# Shaping a nanobody against a bacterial peptidase domain

A glutamine, whose amide can both give and accept hydrogen bonds, sits in a loop just beyond a helix of our target, a bacterial Peptidase M15A C-terminal domain-containing protein.

The target sequence: MSLDLSQNLSPNFKLIEFVVSQTAERRGIDNTPQQLEIDRLKILCETILEPARAALGSLRISSGYRCPELNSAIGGAKHSAHMQGYAADVIPLHVSRIEFAKWVARNAQFDQIILEFGTPGEPAWIHVSCDPRFRKQILRTAHGGYEFATL

The starting nanobody, our binder: EVQLVESGGGVVQPGGSLRLSCAASGFTFSRYVMYWYRQAAGIERELIASILHIGDTYYVDSVKGRFTISRDNSENTMYLQMNSLRAEDTGLYYCAARDLYITGPEADRLYWGQGTLVTVSS

The predicted pose of the binder on its target:
Amino acid sequence: MSLDLSQNLSPNFKLIEFVVSQTAERRGIDNTPQQLEIDRLKILCETILEPARAALGSLRISSGYRCPELNSAIGGAKHSAHMQGYAADVIPLHVSRIEFAKWVARNAQFDQIILEFGTPGEPAWIHVSCDPRFRKQILRTAHGGYEFATL
Amino acid sequence: EVQLVESGGGVVQPGGSLRLSCAASGFTFSRYVMYWYRQAAGIERELIASILHIGDTYYVDSVKGRFTISRDNSENTMYLQMNSLRAEDTGLYYCAARDLYITGPEADRLYWGQGTLVTVSS
Repeated sequence: MSLDLSQNLSPNFKLIEFVVSQTAERRGIDNTPQQLEIDRLKILCETILEPARAALGSLRISSGYRCPELNSAIGGAKHSAHMQGYAADVIPLHVSRIEFAKWVARNAQFDQIILEFGTPGEPAWIHVSCDPRFRKQILRTAHGGYEFATL
Repeated sequence: EVQLVESGGGVVQPGGSLRLSCAASGFTFSRYVMYWYRQAAGIERELIASILHIGDTYYVDSVKGRFTISRDNSENTMYLQMNSLRAEDTGLYYCAARDLYITGPEADRLYWGQGTLVTVSS
């Protein structure tokens, strides 16, 4: 069964942007989502990424869906929202990563925003998720895990 | 105008079952996240289950395996099947709804029903 990776999840986001991985390719890992994860990625695109893109300009997806094997290979958390299809790591192209995080926090429905790695003022990317808990947690990487952050 | 009306509450013995319903009107039901909350006496309202428009569910640990949330988008109705009821399940049960597709200041708004009482006692 073949999956069309060029399909649109939403007007400006294609499935391929959320599944392509250099690590998966290098290690021969099949990072193909099932329809359930695709439906969840559509929700993420429609409710967070498209509104943010409209407000802030183009966004690059550095990581989206991760099958369990891929998630383990990159050292991801055991219960990562990426494995469910509810999360993406985002690098905005026209605003700061902090400005993107602030916009999502103020304007969208989210479960978690995580300021991952880098420095407090310049995280390496922004993780956003929309699973049905909708906890509205804002976190950053810290020694030994994550800690609450303020935007 | 968004309206949510719960029904199905009542008195039941421990180990028994109840099915709650939440009838919705005034909005496009199939675009909303639906929730059940519970409020025991003297305690603040707590989330117990939620269901996305695509069918994904979440349950708190205290009800997982005993309660089943479901929705019928063609009937604009959400349900909570409660099995193996315990005394600590006694409380006022509220349905709630949130529009995922609204952005800005109104994005956090929950619409609430009036509640239906569930009493689990011998």

Numbering runs sequentially along each chain, not by an antibody scheme. Nothing here is measured: all structures and effects on binding are computed guesses, presumably sensible ones. Each round makes one replacement in the running best, initially the starting nanobody.

## Round 1: A107R

Problem: What happens when A107R puts a long, positive side chain into the binder's CDR3?

Solution: Predicted binding is stronger, and this becomes the running best. The starting design cannot be placed reliably on the target. The arginine now hydrogen-bonds to the backbone of target A105, R106 and A108 and lies along R106 through Q109, while its own backbone bonds to target Q109. These contacts seem to outweigh the like charge of nearby target K136.

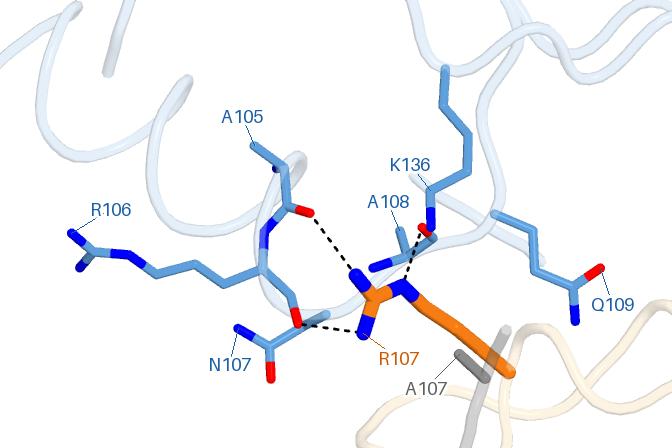
A107R beside target A105 through Q109 and K136, with the old side chain gray, the new one orange and target residues blue. The close-ups each come from a single predicted structure, whose polar contacts are dashed; the text counts only contacts that most of the models share.

## Round 2: Y101H

Problem: How does the smaller ring of Y101H fare in CDR3?

Solution: The variant is a poorer predicted binder, so tyrosine stays. Tyrosine rests against target E46 and T47. Histidine keeps the T47 contact and hydrogen-bonds to E46, but binder L100 loses touch with T47. The new bond apparently does not repay the lost packing.

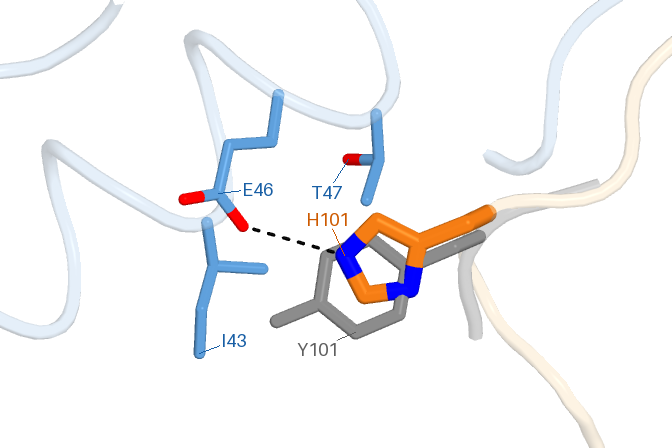
Y101H with target I43, E46 and T47.

## Round 3: V33A

Problem: What does trimming a CDR1 side chain with V33A do?

Solution: It is predicted to be harmful and is dropped. Valine only grazes target F134, and alanine makes no lasting contact. Binder R98 also loses target F134, and binder L100 loses target T47, suggesting that valine helps support CDR3.

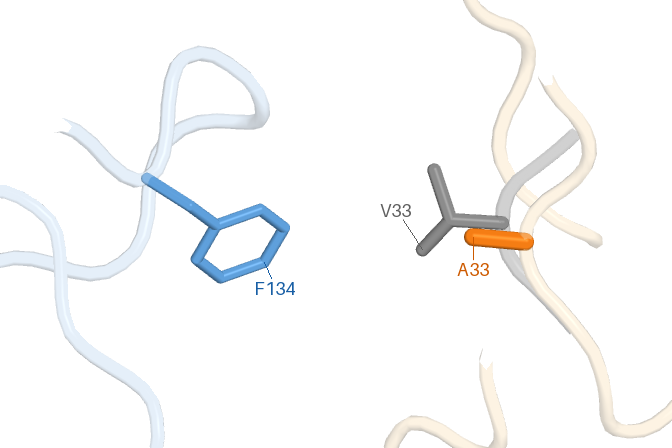
V33A with target F134.

## Round 4: L52T

Problem: How does the small, polar threonine of L52T compare in CDR2?

Solution: Predicted binding is about the same, and the running best keeps leucine. Both residues lean on target P132. Binder R98 gains contact with target Q109 and binder Y101 hydrogen-bonds to target E46, without evident benefit.

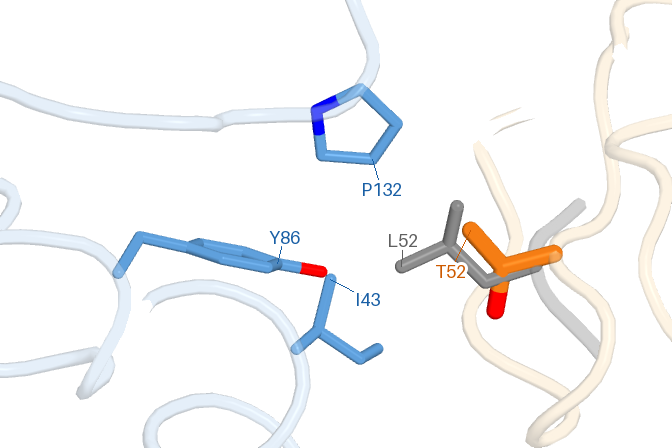
L52T with target I43, Y86 and P132.

## Round 5: T103R

Problem: What comes of adding another arginine to CDR3 with T103R?

Solution: The replacement is computed to be unfavorable and is set aside. Either side chain sits against target P51, and binder Y101 gains a hydrogen bond to target E46. These contacts do not explain the decline.

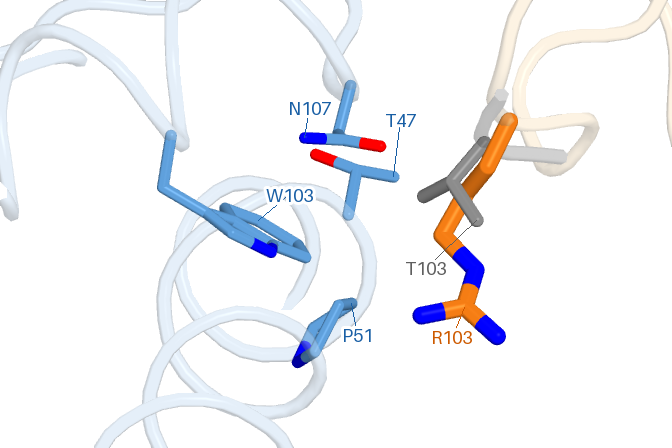
T103R with target T47, P51, W103 and N107.

## Round 6: D56T

Problem: What follows when D56T removes a negative charge from CDR2?

Solution: Predicted binding is far weaker, so aspartate stays. It forms a salt bridge with target R40 and a hydrogen bond to target Y86, whereas the variant has no dependable placement. Neutral threonine cannot supply that charge pair, a likely cause.

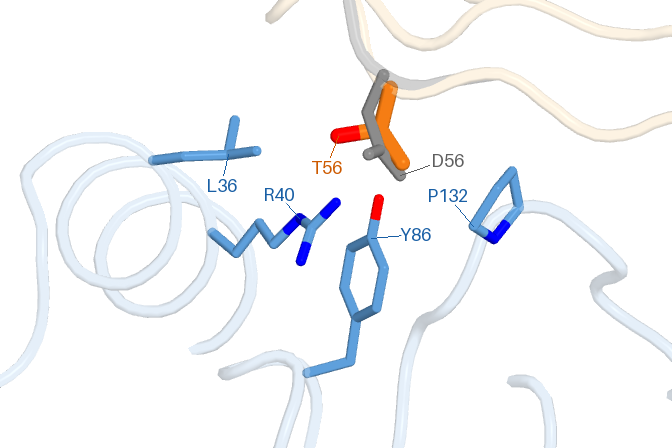
D56T laid onto the earlier design's pose, with target L36, R40, Y86 and P132.

## Round 7: Y58S

Problem: How does Y58S, which keeps a hydroxyl but drops the ring, fare in CDR2?

Solution: This is a much poorer predicted binder and is discarded. Tyrosine lies against target R133, and with serine the arrangement of the complex becomes uncertain. The ring probably offers a broad surface that serine is too short to replace.

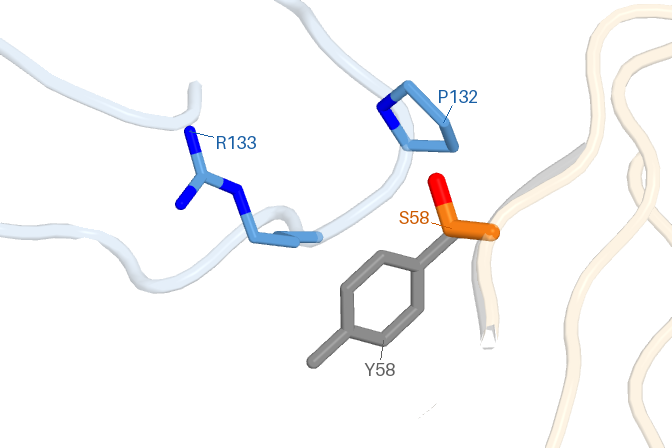
Y58S laid onto the earlier design's pose, with target P132 and R133.

## Round 8: L100K

Problem: What is the effect of L100K, trading a hydrophobic CDR3 residue for a charged one?

Solution: Predicted binding weakens, and leucine remains. It nestles against target T47 and F134 while its backbone hydrogen-bonds to target Q109. The lysine variant is not docked with confidence, perhaps because its charge is costly to bury there.

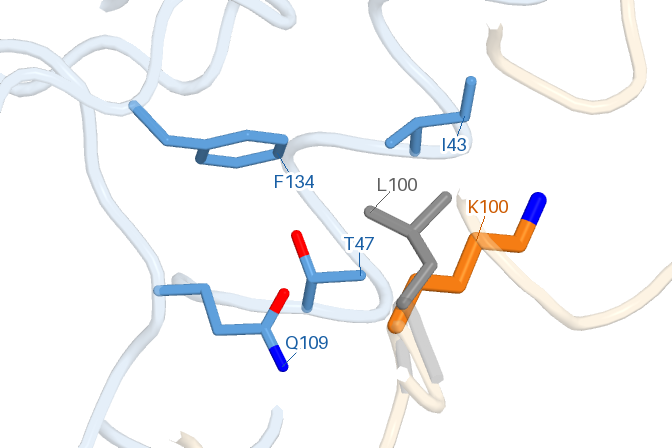
L100K with target I43, T47, Q109 and F134.

## Round 9: G104E

Problem: What if G104E swaps a CDR3 glycine for an acidic residue?

Solution: The change is computed to be very unfavorable and is rejected. Glycine makes a backbone-to-backbone hydrogen bond with target N107, while the variant finds no convincing position. This close approach may need glycine's small size or flexibility.

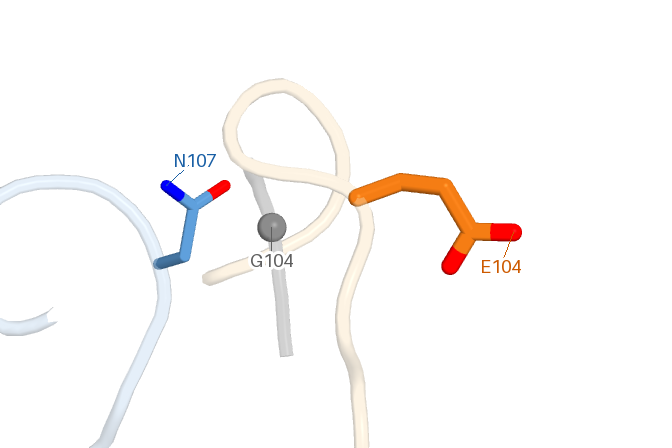
G104E with target N107.

## Round 10: R107E

Problem: What does reversing a CDR3 charge with R107E do?

Solution: It is predicted to be very harmful, so arginine stays. Glutamate might seem a natural partner for target K136, yet the complex is no longer reliably modelled. Its side chain cannot donate arginine's hydrogen bonds to the backbone of target A105, R106 and A108, which probably matter more.

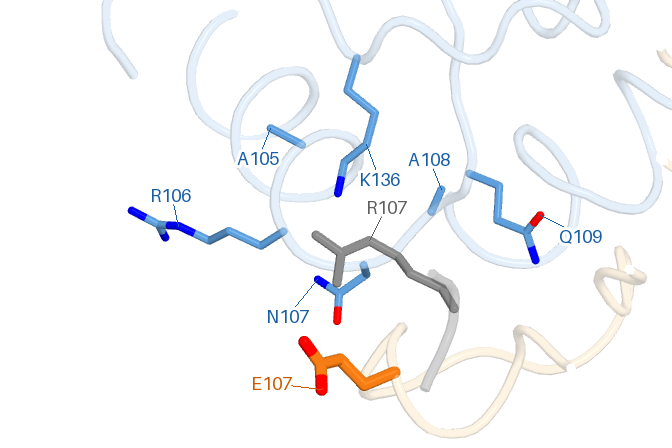
R107E laid onto the earlier design's pose, with target A105 through Q109 and K136.

## Round 11: L52I

Problem: How does moving a side-chain branch in CDR2 with L52I turn out?

Solution: It gives a better predicted binder and the new running best. Leucine rests on target P132, whereas isoleucine lightly brushes target I43, Y86 and P132. Binder D108 also stops packing against target K136. The shape may fit better, but the contacts give no clear reason.

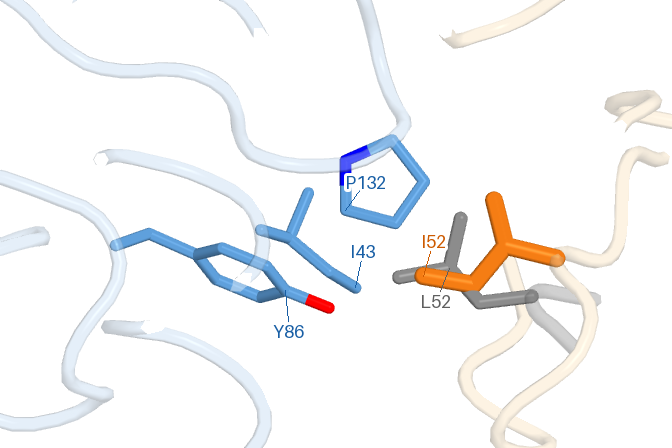
L52I with target I43, Y86 and P132.

## Round 12: D99N

Problem: What happens when D99N turns a CDR3 acid into an amide?

Solution: The replacement is predicted to be helpful and joins the running best. Both residues hydrogen-bond to target Q109 through their backbone. Binder T103 gains contact with target N107, while binder D56 loses its packing against target Y86. The benefit may be indirect, through the loop's shape or charge.

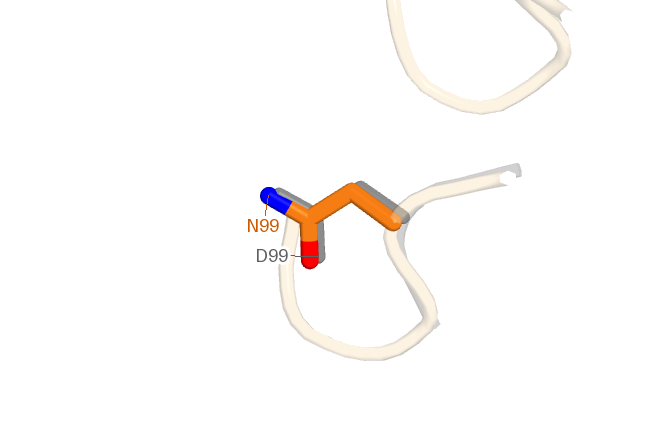
D99N, with no target residue close enough to be drawn.

## Round 13: Y101R

Problem: How does Y101R, exchanging a CDR3 ring for a positive charge, fare?

Solution: Predicted binding is much weaker, and tyrosine is retained. Arginine forms a salt bridge with target E46 but gives up the ring's packing against E46 and T47. Binder L100 loses its backbone bond to target Q109, and binder T103 leaves target N107. New contacts from binder R98 to target Q109 and binder D108 to target K136 do not compensate. As with histidine, a polar bond seems a poor trade for tyrosine's fit.

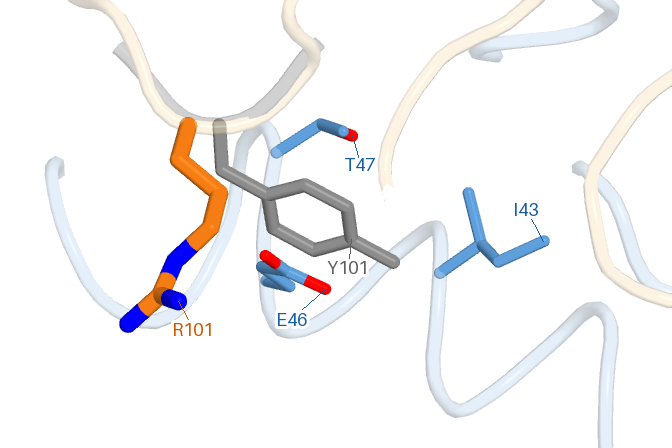
Y101R with target I43, E46 and T47.

## Round 14: R107S

Problem: What does a short, neutral side chain do in CDR3 with R107S?

Solution: It is computed to be unfavorable and is not kept. Serine still touches target Q109 and keeps the backbone bond to it, but the bonds to target A105, R106 and A108 vanish. Binder L100 and I102 lose their backbone bonds to Q109, and binder I52 loses target P132, although binder V33 and R98 gain contact with target F134 and Q109, respectively. Arginine may steady the surrounding loop.

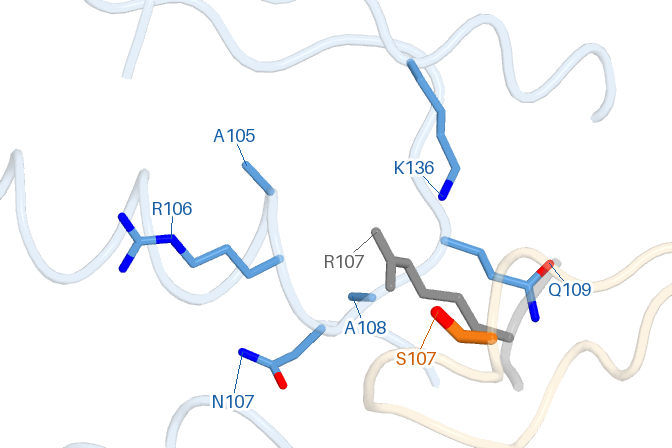
R107S with target A105 through Q109 and K136.

## Round 15: S50D

Problem: What results when S50D adds an acid to CDR2?

Solution: It is predicted to be harmless but no real gain, so the running best stands. Serine has no persistent target contact, and aspartate only skims target P132 and F134, while binder V33 gains contact with F134. The position appears peripheral.

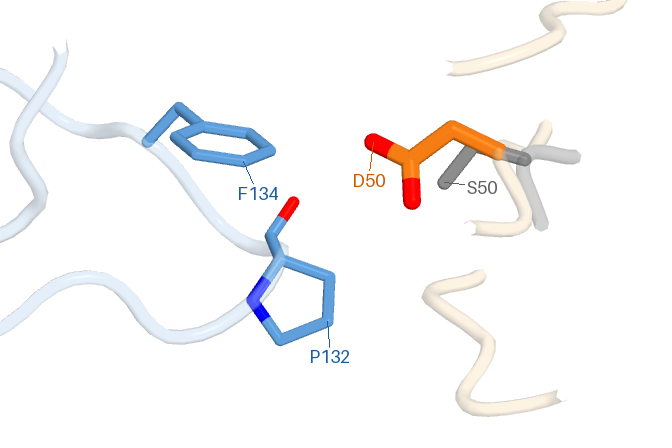
S50D with target P132 and F134.

## Round 16: D56W

Problem: How does the large aromatic ring of D56W fare in CDR2?

Solution: The variant is a far poorer predicted binder and is dropped. Aspartate's links to target R40 and Y86 give way to a complex with no trustworthy arrangement. Bulk may contribute, but the similar result with threonine points to the missing carboxylate.

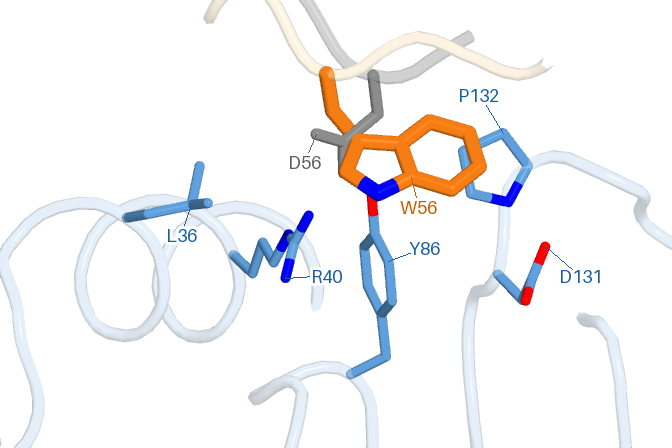
D56W with target L36, R40, Y86, D131 and P132.

## Round 17: R107G

Problem: What if R107G removes this CDR3 side chain altogether?

Solution: Predicted binding is weaker, so arginine remains. Glycine keeps only the backbone bond to target Q109. Binder L100 and I102 lose theirs, and binder T103 loses target N107, though binder Y101 gains a hydrogen bond to target E46. The resemblance to serine again suggests that arginine holds the loop in place.

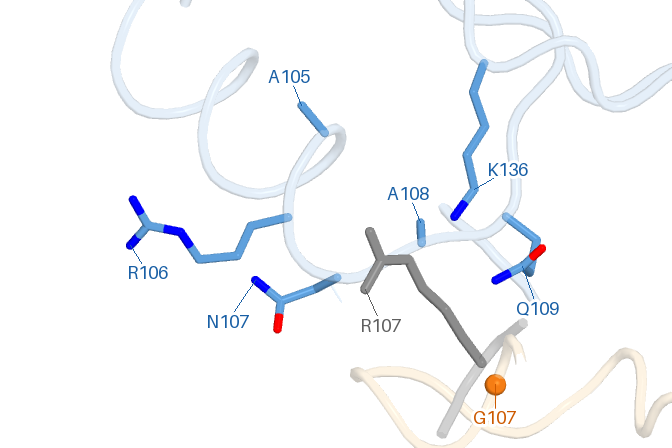
R107G with target A105 through Q109 and K136.

## What this target wants

The overall best carries A107R, L52I and D99N: EVQLVESGGGVVQPGGSLRLSCAASGFTFSRYVMYWYRQAAGIERELIASIIHIGDTYYVDSVKGRFTISRDNSENTMYLQMNSLRAEDTGLYYCAARNLYITGPERDRLYWGQGTLVTVSS

It is a far better predicted binder than the start, with moderate confidence in its modelled interface.

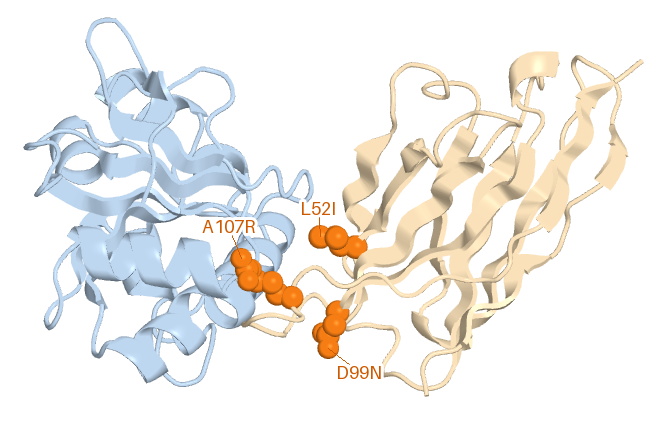
The final complex, with the target pale blue, the binder pale orange and the side chains from A107R, L52I and D99N as orange spheres.

The predictions favor a CDR3 gathered around target Q109, which hydrogen-bonds with binder R98 and the backbone of binder N99, L100, I102 and R107. On the binder, they prefer arginine at 107 to reach the target backbone, hydrophobic leucine at 100, tyrosine's ring at 101, glycine at 104 and asparagine over aspartate at 99.

In CDR2, they favor aspartate at 56 facing target R40 and Y86, tyrosine at 58, and isoleucine at 52 beside target P132. Binder H53 and I54 contact target I43, and binder D108 pairs with target K136, but these positions are untested.

The predictions argue against removing the binder's acid at 56, shrinking its side chains at 33, 58 or 107, or introducing the charges tried at 100, 101, 103 and 104. They particularly disfavor matching a nearby target charge at the cost of packing or backbone hydrogen bonds.